Interviewer: What is the target?

Designer: It is an endonuclease from Bacteriovoracales, possibly just one domain of it. The binder is a nanobody.

Interviewer: Where does the nanobody sit? These are the sequences, both numbered sequentially rather than by an antibody scheme.

Target: MNWYVYVILTTKGKLYTGISTDPERRFVEHLCDSKKGAKYFRTDSPVMIVHLEEFETMSEALKREIAIKKWPASKKRGLIPPEIN

Starting nanobody: QVQLVESGGGLVQAGGSLRLSCAASGFTVGSSSLWWYRQAPGKEREWVAAISSSSGRTWYADSVKGRFTISRDNAKNTVYLQMNSLKPEDTAVYYCNVLLYGPGEPSQNYWGQGTQVTVSA

The predicted pose of the binder on its target:
Amino acid sequence: MNWYVYVILTTKGKLYTGISTDPERRFVEHLCDSKKGAKYFRTDSPVMIVHLEEFETMSEALKREIAIKKWPASKKRGLIPPEIN
Amino acid sequence: QVQLVESGGGLVQAGGSLRLSCAASGFTVGSSSLWWYRQAPGKEREWVAAISSSSGRTWYADSVKGRFTISRDNAKNTVYLQMNSLKPEDTAVYYCNVLLYGPGEPSQNYWGQGTQVTVSA
């Protein structure tokens, strides 16, 4: 069972960082299920996942999540790849 | 080079059906999560459906549950969106999307050019 760190681009243009074993399920919970989704998404909606990293353990994913959350916004925005036309 | 090409859009009466295709090249659909989005004129792009790489599970926006089905054909490297019981509010350009990532590589979203779906009353 793998763990993922994910970053979600939101409707308000913010970047939300979390971890999960199933990033697709977690995205849907954030969008569609106010009881299971993060409280943040009560006032801002997820648009798409823009970053994903895979780890073998929850501990590794948690450490990475903490590190990403401490980054300044400019560094975190560097995780979003440029649009491809 | 990674490419996604949508097809199968068109004009259909309300209550009708369409099947969209997303043909992929440059990566394997069976090992990647693929997403369908749509964008109506003057609106933001919104998520419609997803199929997970890790489990093959499918997910749907509430507005399309029970009417739309996402699937994939690994032999054809193609993902489909079967759209039944279409409504005028389903009118939009439909896009498929993949997020590719790997160790030491920045994550990258790829989009197709989109396919127009128009549902007349």
């Amino acid at each position: 069972m793998n763990w993922y760190v994910y970053v979600i681009l939101t409707t308000k243009g913010k970047l939300y960082t979390g971890i999960s074993t199933d990033p697709e399920r977690r995205f849907v919970e954030h969008l569609c299920d106010s009881k299971k989704g993060a409280k943040y998404f009560r006032t801002d909606s997820p648009v798409m996942i823009v970053h994903l990293e895979e780890f073998e353990t929850m501990s590794e994913a948690l450490k990475r999540e903490i590190a990403i959350k401490k980054w300044p916004a400019s560094k975190k925005r560097g995780l979003i790849p440029p649009e491809i036309n | 080079q990674v490419q996604l090409v949508e097809s199968g859009g068109g004009l259909v009466q309300a209550g009708g059906s369409l099947r969209l295709s997303c043909a992929a090249s440059g990566f394997t659909v069976g090992s990647s999560s693929l997403w369908w989005y749509r964008q109506a004129p003057g609106k933001e792009r919104e998520w419609v459906a997803a199929i997970s790489s890790s489990s093959g599970r499918t997910w749907y926006a509430d507005s399309v549950k029970g009417r739309f089905t996402i699937s994939r054909d690994n032999a054809k490297n193609t993902v489909y969106l079967q759209m039944n019981s279409l409504k005028p509010e389903d009118t939009a350009v439909y896009y498929c999307n993949v997020l590719l990532y790997g160790p030491g590589e920045p994550s990258q979203n790829y989009w197709g050019q989109g396919t127009q779906v128009t549902v007349s009353a």

Designer: It covers a target helix bearing E24, F27, V28 and L31, and the strand region from V47 to F55, with Y4 and D22 nearby. All structures and binding changes here are computed, and none is confirmed by measurement.

Interviewer: Every swap is in the nanobody. The first is P103L, at a CDR3 proline with no steady target contact.

Designer: Predicted affinity falls sharply. The leucine reaches target E54, F55 and E56, but nanobody L99 loses target V50 and H51, and nanobody N109 loses target M48. The new reach may cost the loop its grip elsewhere.

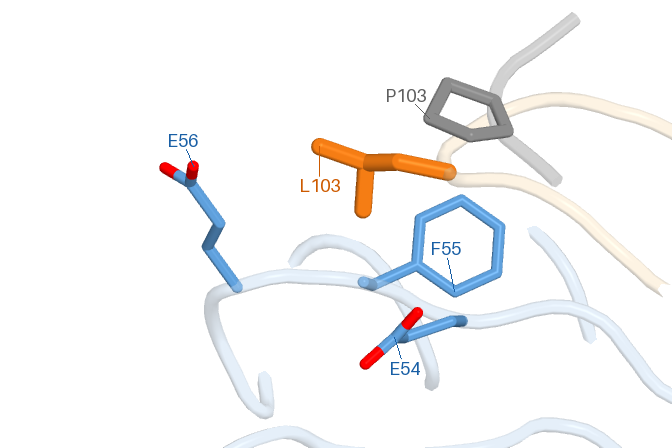
P103L beside target E54, F55 and E56, with the old side chain gray, the new one orange and target residues blue. Here and below, any dashes link polar atoms that lie close in one sampled model; the text counts only contacts that most of the models share.

Interviewer: What about S52N+S53F+S107G+Y110D? The CDR2 serines graze target E24, S107 in CDR3 hydrogen-bonds to target H51 and the L52 backbone, and Y110 has no steady partner.

Designer: This mutant is predicted to impair binding severely, and no reliable pose emerges. Glycine lacks serine's hydroxyl, a plausible cost, though the other swaps could contribute.

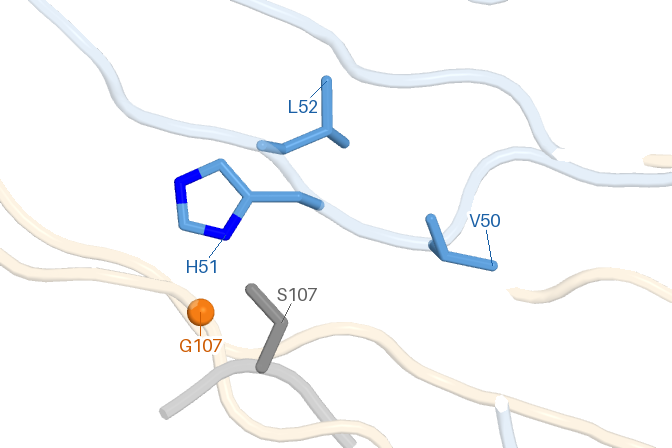
S107G near target V50, H51 and L52.

Interviewer: R57 in CDR2 forms a salt bridge with target D22. What does R57Y do?

Designer: It is predicted to destabilize the complex greatly, leaving the binder's placement uncertain. Tyrosine has no positive charge to offer the aspartate, so that bridge probably matters.

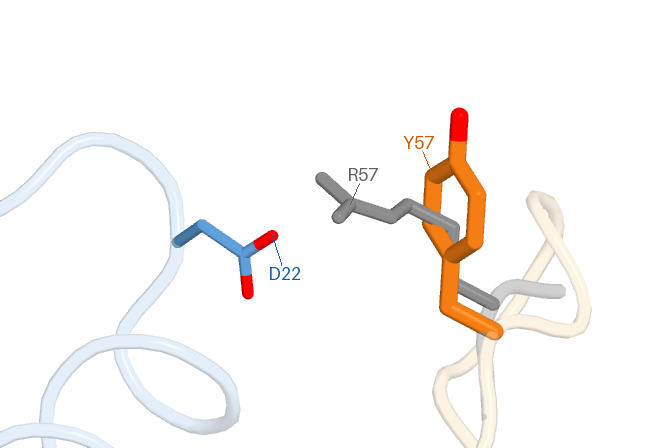
R57Y near target D22.

Interviewer: And S53R, at a serine that only brushes target E24?

Designer: Predicted affinity rises, making this the working design. The arginine just grazes target Y4, while framework Y37 gains contact with target V47. Positive charge may suit the acidic surroundings, but these contacts explain little.

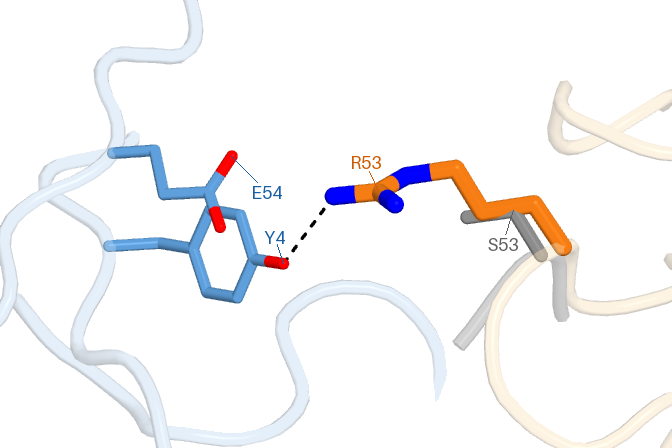
S53R near target Y4 and E54.

Interviewer: Next is S33G+R53N+S107Y. S33 in CDR1 hydrogen-bonds to target E24, R53 skims target Y4, and S107 holds target H51 and L52.

Designer: The combination is predicted to be very harmful, with no dependable pose. It removes both serine hydroxyls and the arginine's charge, and tyrosine may crowd the strand. I cannot separate those effects.

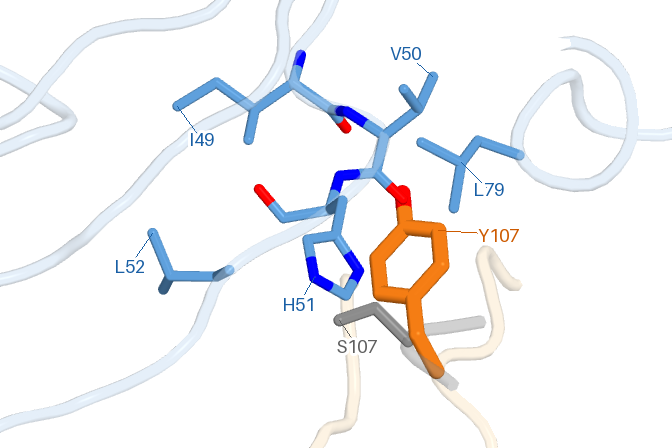
S107Y laid onto the earlier pose, near target I49, V50, H51 and L52.

Interviewer: How about S32Y+S54G+Q108T, spread over the CDRs at positions without steady target contacts?

Designer: Together they are predicted to improve binding, and the working design takes them on. None of the new residues makes a steady contact either, so any effect is presumably indirect, perhaps through loop shape.

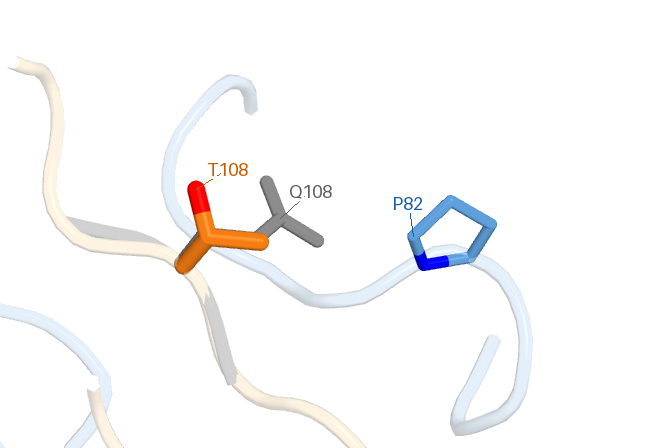
Q108T near target P82.

Interviewer: Then comes R53A+G54S+L99D. R53 now hydrogen-bonds to target Y4 and forms a salt bridge with target E24. G54 has no partner, and L99 in CDR3 lies against target I49, V50 and H51.

Designer: Predicted affinity falls steeply, and the pose is unresolved. Alanine cannot keep the bridge, and aspartate would put charge against a largely hydrophobic patch. Either could be costly.

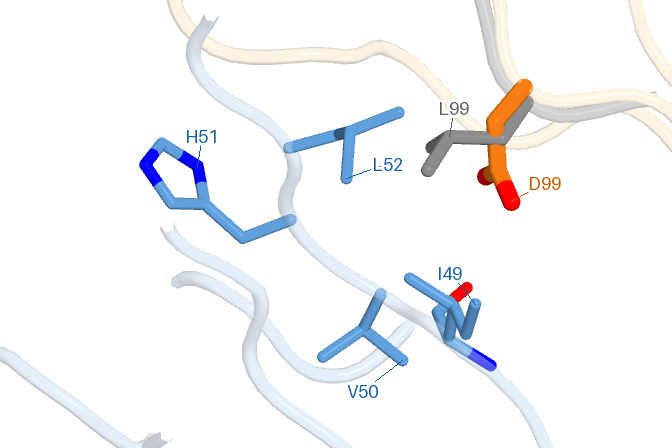
L99D laid onto the earlier pose, near target I49, V50, H51 and L52.

Interviewer: What happens with W59N+Y101I+S107R? W59 in CDR2 covers target E24, R25 and V28, Y101 in CDR3 touches target L52, and S107 bonds to the strand.

Designer: They are predicted to destabilize the complex badly, and no trustworthy arrangement appears. Lost aromatic surface and a bulky charge at binder position 107 are both plausible causes.

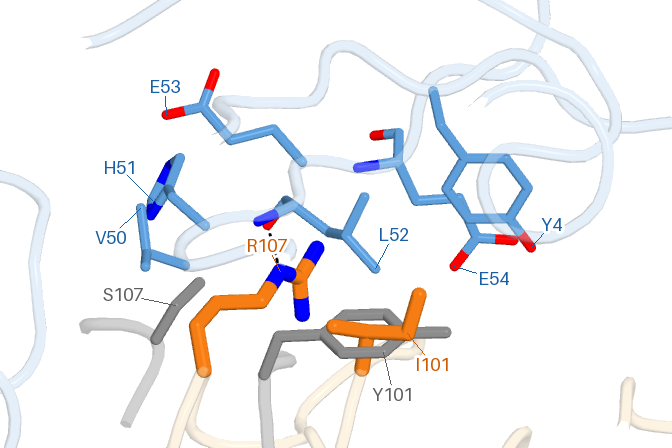
S107R and Y101I near target Y4 and the stretch from V50 to E54.

Interviewer: Consider R53L+R57Y+Y101E+S107G. The arginines pair with target E24 and D22, Y101 meets target L52, and S107 holds target H51 and L52.

Designer: Binding is predicted to be greatly impaired, with the docking left uncertain. R57Y is already predicted to be very harmful alone, so this says little about the others, though all that lost positive charge seems ill suited to an acidic site.

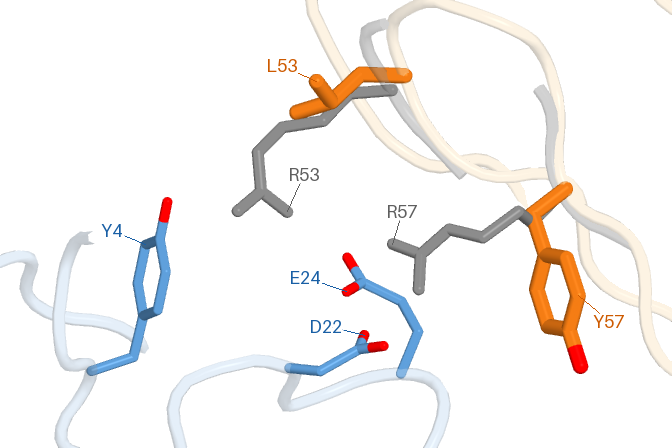
R53L and R57Y laid onto the earlier pose, near target Y4, D22 and E24.

Interviewer: And S33G+W35M+L99A+S107Y? W35 in CDR1 rests against target E24, F27 and I49. S33 bonds to target E24, while L99 and S107 line the strand around target H51.

Designer: Predicted affinity falls a long way, and the binder has no convincing placement. Shrinking the tryptophan and leucine probably hollows out the hydrophobic center, although the serine swaps confound that reading.

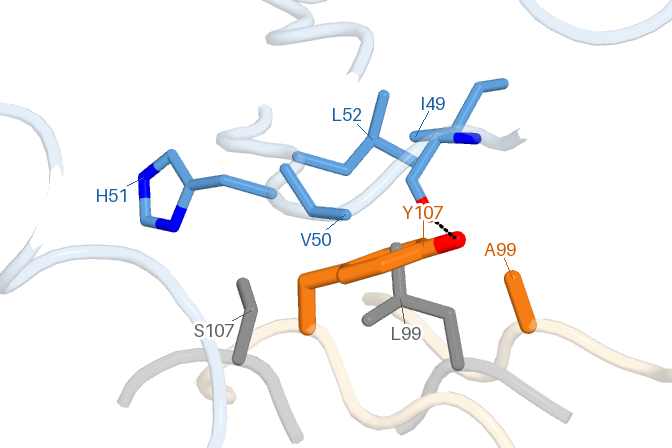
S107Y and L99A near target I49, V50, H51 and L52.

Interviewer: What of S33Q+R53Y+L99I+N109S? S33 and R53 share target E24, and L99 touches target I49 to H51. N109 in CDR3 contacts target M48 and bonds to the I49 backbone.

Designer: This set is predicted to be very harmful, again without a reliable pose. Even conservative swaps alter reach and shape, and tyrosine cannot replace the salt bridge, but no single cause stands out.

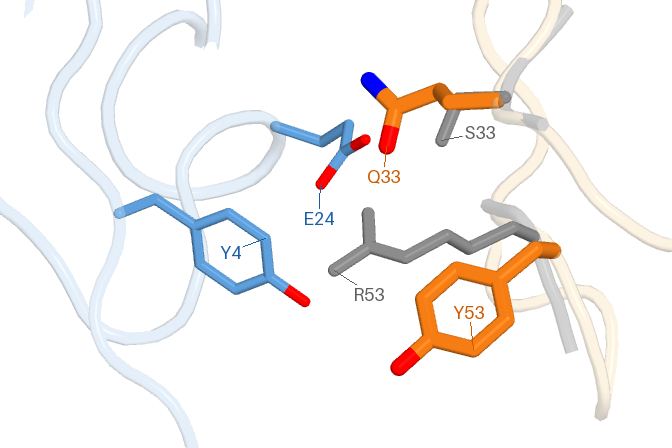
R53Y and S33Q laid onto the earlier pose, near target Y4 and E24.

Interviewer: Y101 leans against target L52. How does Y101F fare?

Designer: It is predicted to be harmless, with affinity about unchanged, and the working design keeps tyrosine. Phenylalanine touches target L52 and Y4, suggesting that the hydroxyl is dispensable.

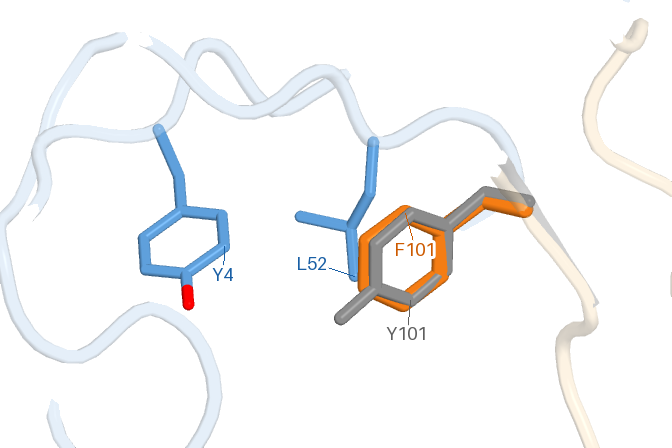
Y101F near target Y4 and L52.

Interviewer: Now take Y32S+L34F+G56D+L99N. Only L99 has steady contacts, with target I49, V50 and H51.

Designer: The mutant is predicted to impair binding heavily. Asparagine hydrogen-bonds to the target I49 backbone but gives up leucine's packing, and nanobody S107 loses target H51. The new bond may be poor compensation, though the other swaps, still without contacts, could disturb the loops.

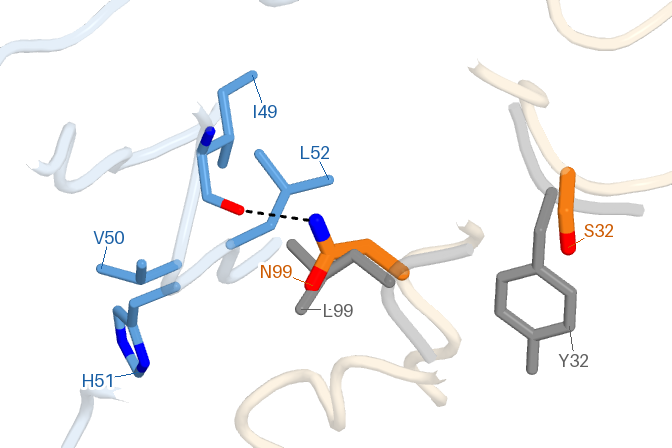
L99N and Y32S, with target I49, V50, H51 and L52.

Interviewer: What about S55D+L100I+P103L+E105R? S55 is in CDR2, the rest are in CDR3, and none steadily touches the target.

Designer: They are predicted to stabilize the complex, and this becomes the working design. L103 lies against target E54, F55 and E56, and its backbone bonds to E54. Nanobody Y101 gains target E54 and nanobody P106 gains target E53, although S107 lets go of target H51.

P103L alone is predicted to be very harmful in the starting design, so its value seems to depend on context. The other new residues make no steady contacts. E105R might ease repulsion from the target's glutamates, but nothing isolates it.

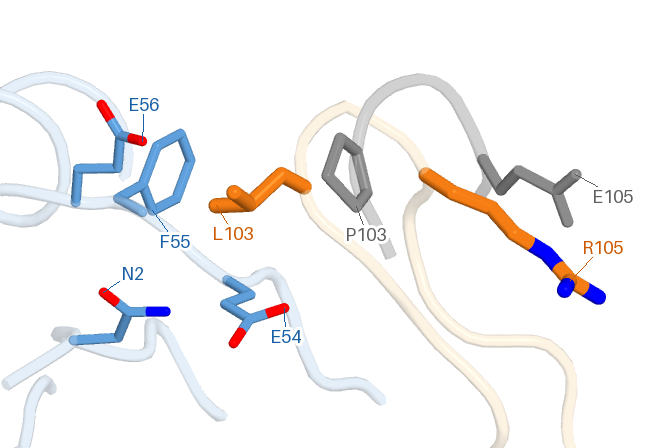
P103L and E105R, with the old binder laid onto the new pose, near target N2, E54, F55 and E56.

Interviewer: Next is G102D+P106S+S107V, all in CDR3. G102 grazes target E54, P106 touches target E53, and S107 bonds to the target L52 backbone.

Designer: Predicted affinity falls markedly. Valine touches target H51 without those bonds, the aspartate and serine find no partners, and nanobody Y101 and L103 lose target E54. The loop appears to peel away, perhaps through charge repulsion or altered backbone shape.

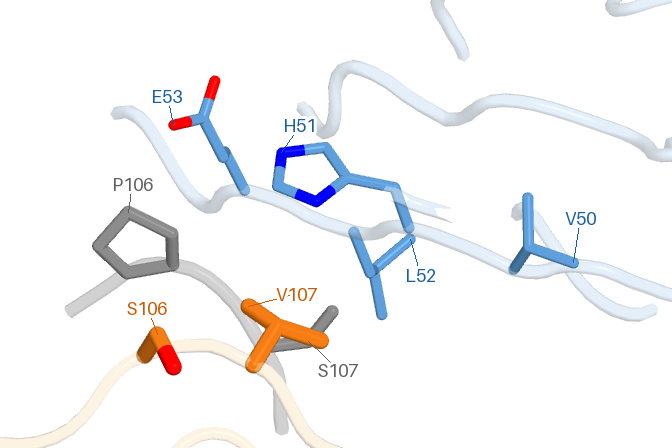
S107V and P106S near target V50, H51, L52 and E53.

Interviewer: And S33G+Y101I+G102V+G104R? S33 bonds to target E24, Y101 meets target Y4, L52 and E54, and both glycines brush that E54.

Designer: These are predicted to destabilize the complex greatly. Yet R104 forms salt bridges with target E56 and E60, I101 keeps the same partners, and G33 bonds to target E24 through its backbone. Meanwhile, L103 loses its backbone bond and nanobody R57 approaches the like-charged target R25. Replacing flexible glycines may strain the loop more than the bridges repay.

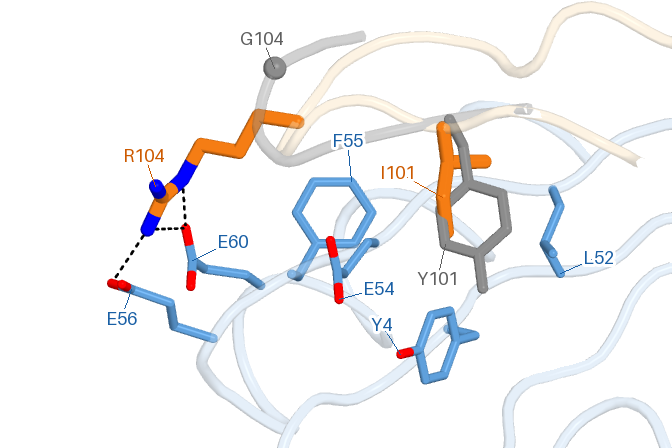
Y101I and G104R near target Y4, L52, E54, F55, E56 and E60.

Interviewer: What does R53A+G56D+L103P do? R53 holds target Y4 and E24, G56 has no partner, and L103 covers target E54 to E56.

Designer: It is predicted to impair binding. None of the new residues makes a steady contact, and nanobody S107 returns to target H51. Losing the arginine's bonds and the leucine's packing probably outweighs that recovery.

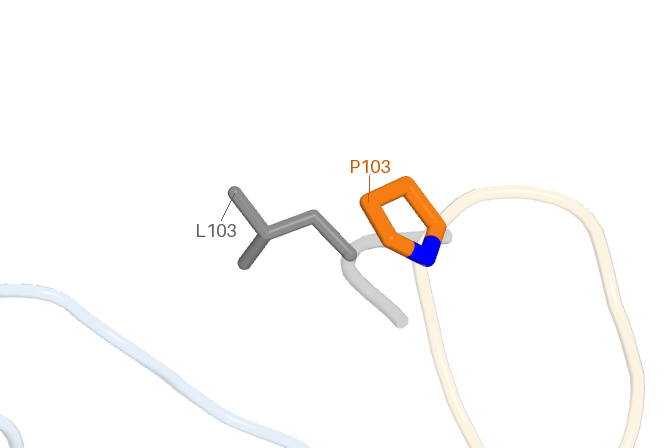
L103P, with the old binder laid onto the new pose and no target residue close enough to draw.

Interviewer: How about L99M+P106T+N109D? L99 touches target I49, H51 and L52, and P106 touches target E53. N109 now bonds to the target V50 backbone and contacts P81.

Designer: Predicted affinity falls sharply. Methionine and threonine keep the old partners, but aspartate only grazes target M48 and P81, and framework W111 loses target E83. Aspartate cannot donate asparagine's side-chain hydrogen bond, a likely cost that is not isolated here.

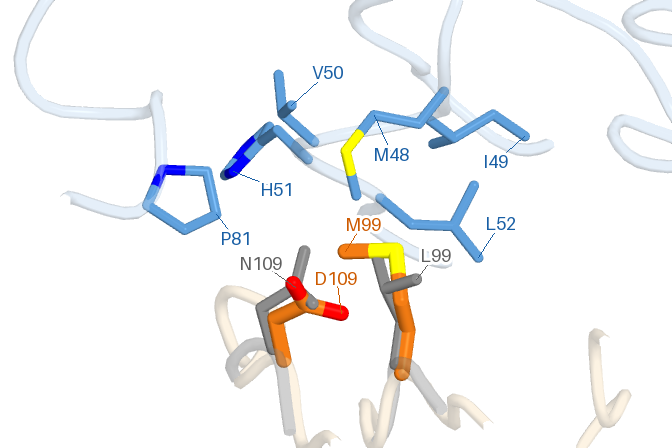
L99M and N109D near target M48 to L52 and P81.

Interviewer: Then there is G102E+L103E+P106I, where the old residues line target E53 to E56.

Designer: That is predicted to be harmful. None of the replacements holds a steady contact, and nanobody Y101 loses target E54. The added glutamates probably repel this acidic stretch.

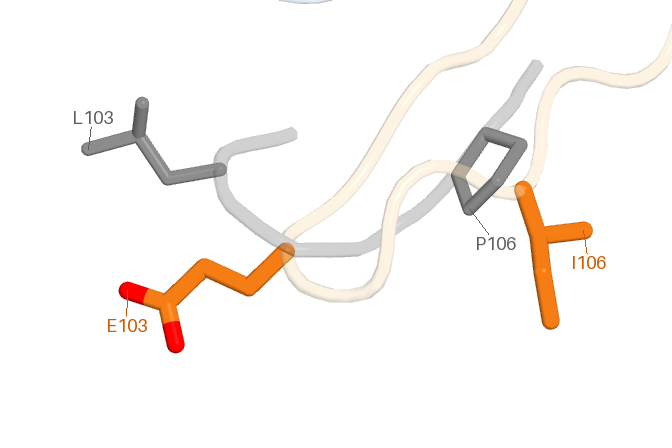
L103E and P106I, with the old binder laid onto the new pose and no target residue close enough to draw.

Interviewer: Which design comes out best overall?

Designer: The one carrying S32Y+S53R+S54G+S55D+L100I+P103L+E105R+Q108T. Its predicted affinity is far above the start's, and its interface is modelled with confidence.

Final nanobody: QVQLVESGGGLVQAGGSLRLSCAASGFTVGSYSLWWYRQAPGKEREWVAAISRGDGRTWYADSVKGRFTISRDNAKNTVYLQMNSLKPEDTAVYYCNVLIYGLGRPSTNYWGQGTQVTVSA

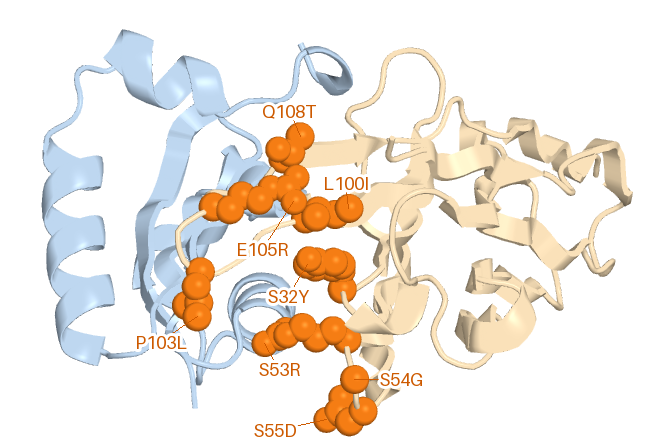
The final complex, with the target pale blue, the binder pale orange and side chains that differ from the start as orange spheres.

Interviewer: So what does this target want from a binder?

Designer: The predictions favor large aromatics, nanobody W35, W47 and W59, over the target helix, with framework Y37 and W111 against target M48. They favor arginines at binder positions 53 and 57, facing target E24 and D22, and a small hydrogen-bonding S33.

Along the target strand, they favor hydrophobic L99, an aromatic ring at binder position 101, and small polar S107 and N109 for backbone bonds. Nanobody L103 and P106 extend that grip, though the leucine appears to need a suitable surrounding sequence.

They disfavor removing the arginines, making binder position 99 polar, replacing the CDR3 glycines, and adding acids near target E53 to E56. Most of that evidence comes from combined swaps, so it is firmer for the pattern than for any one residue.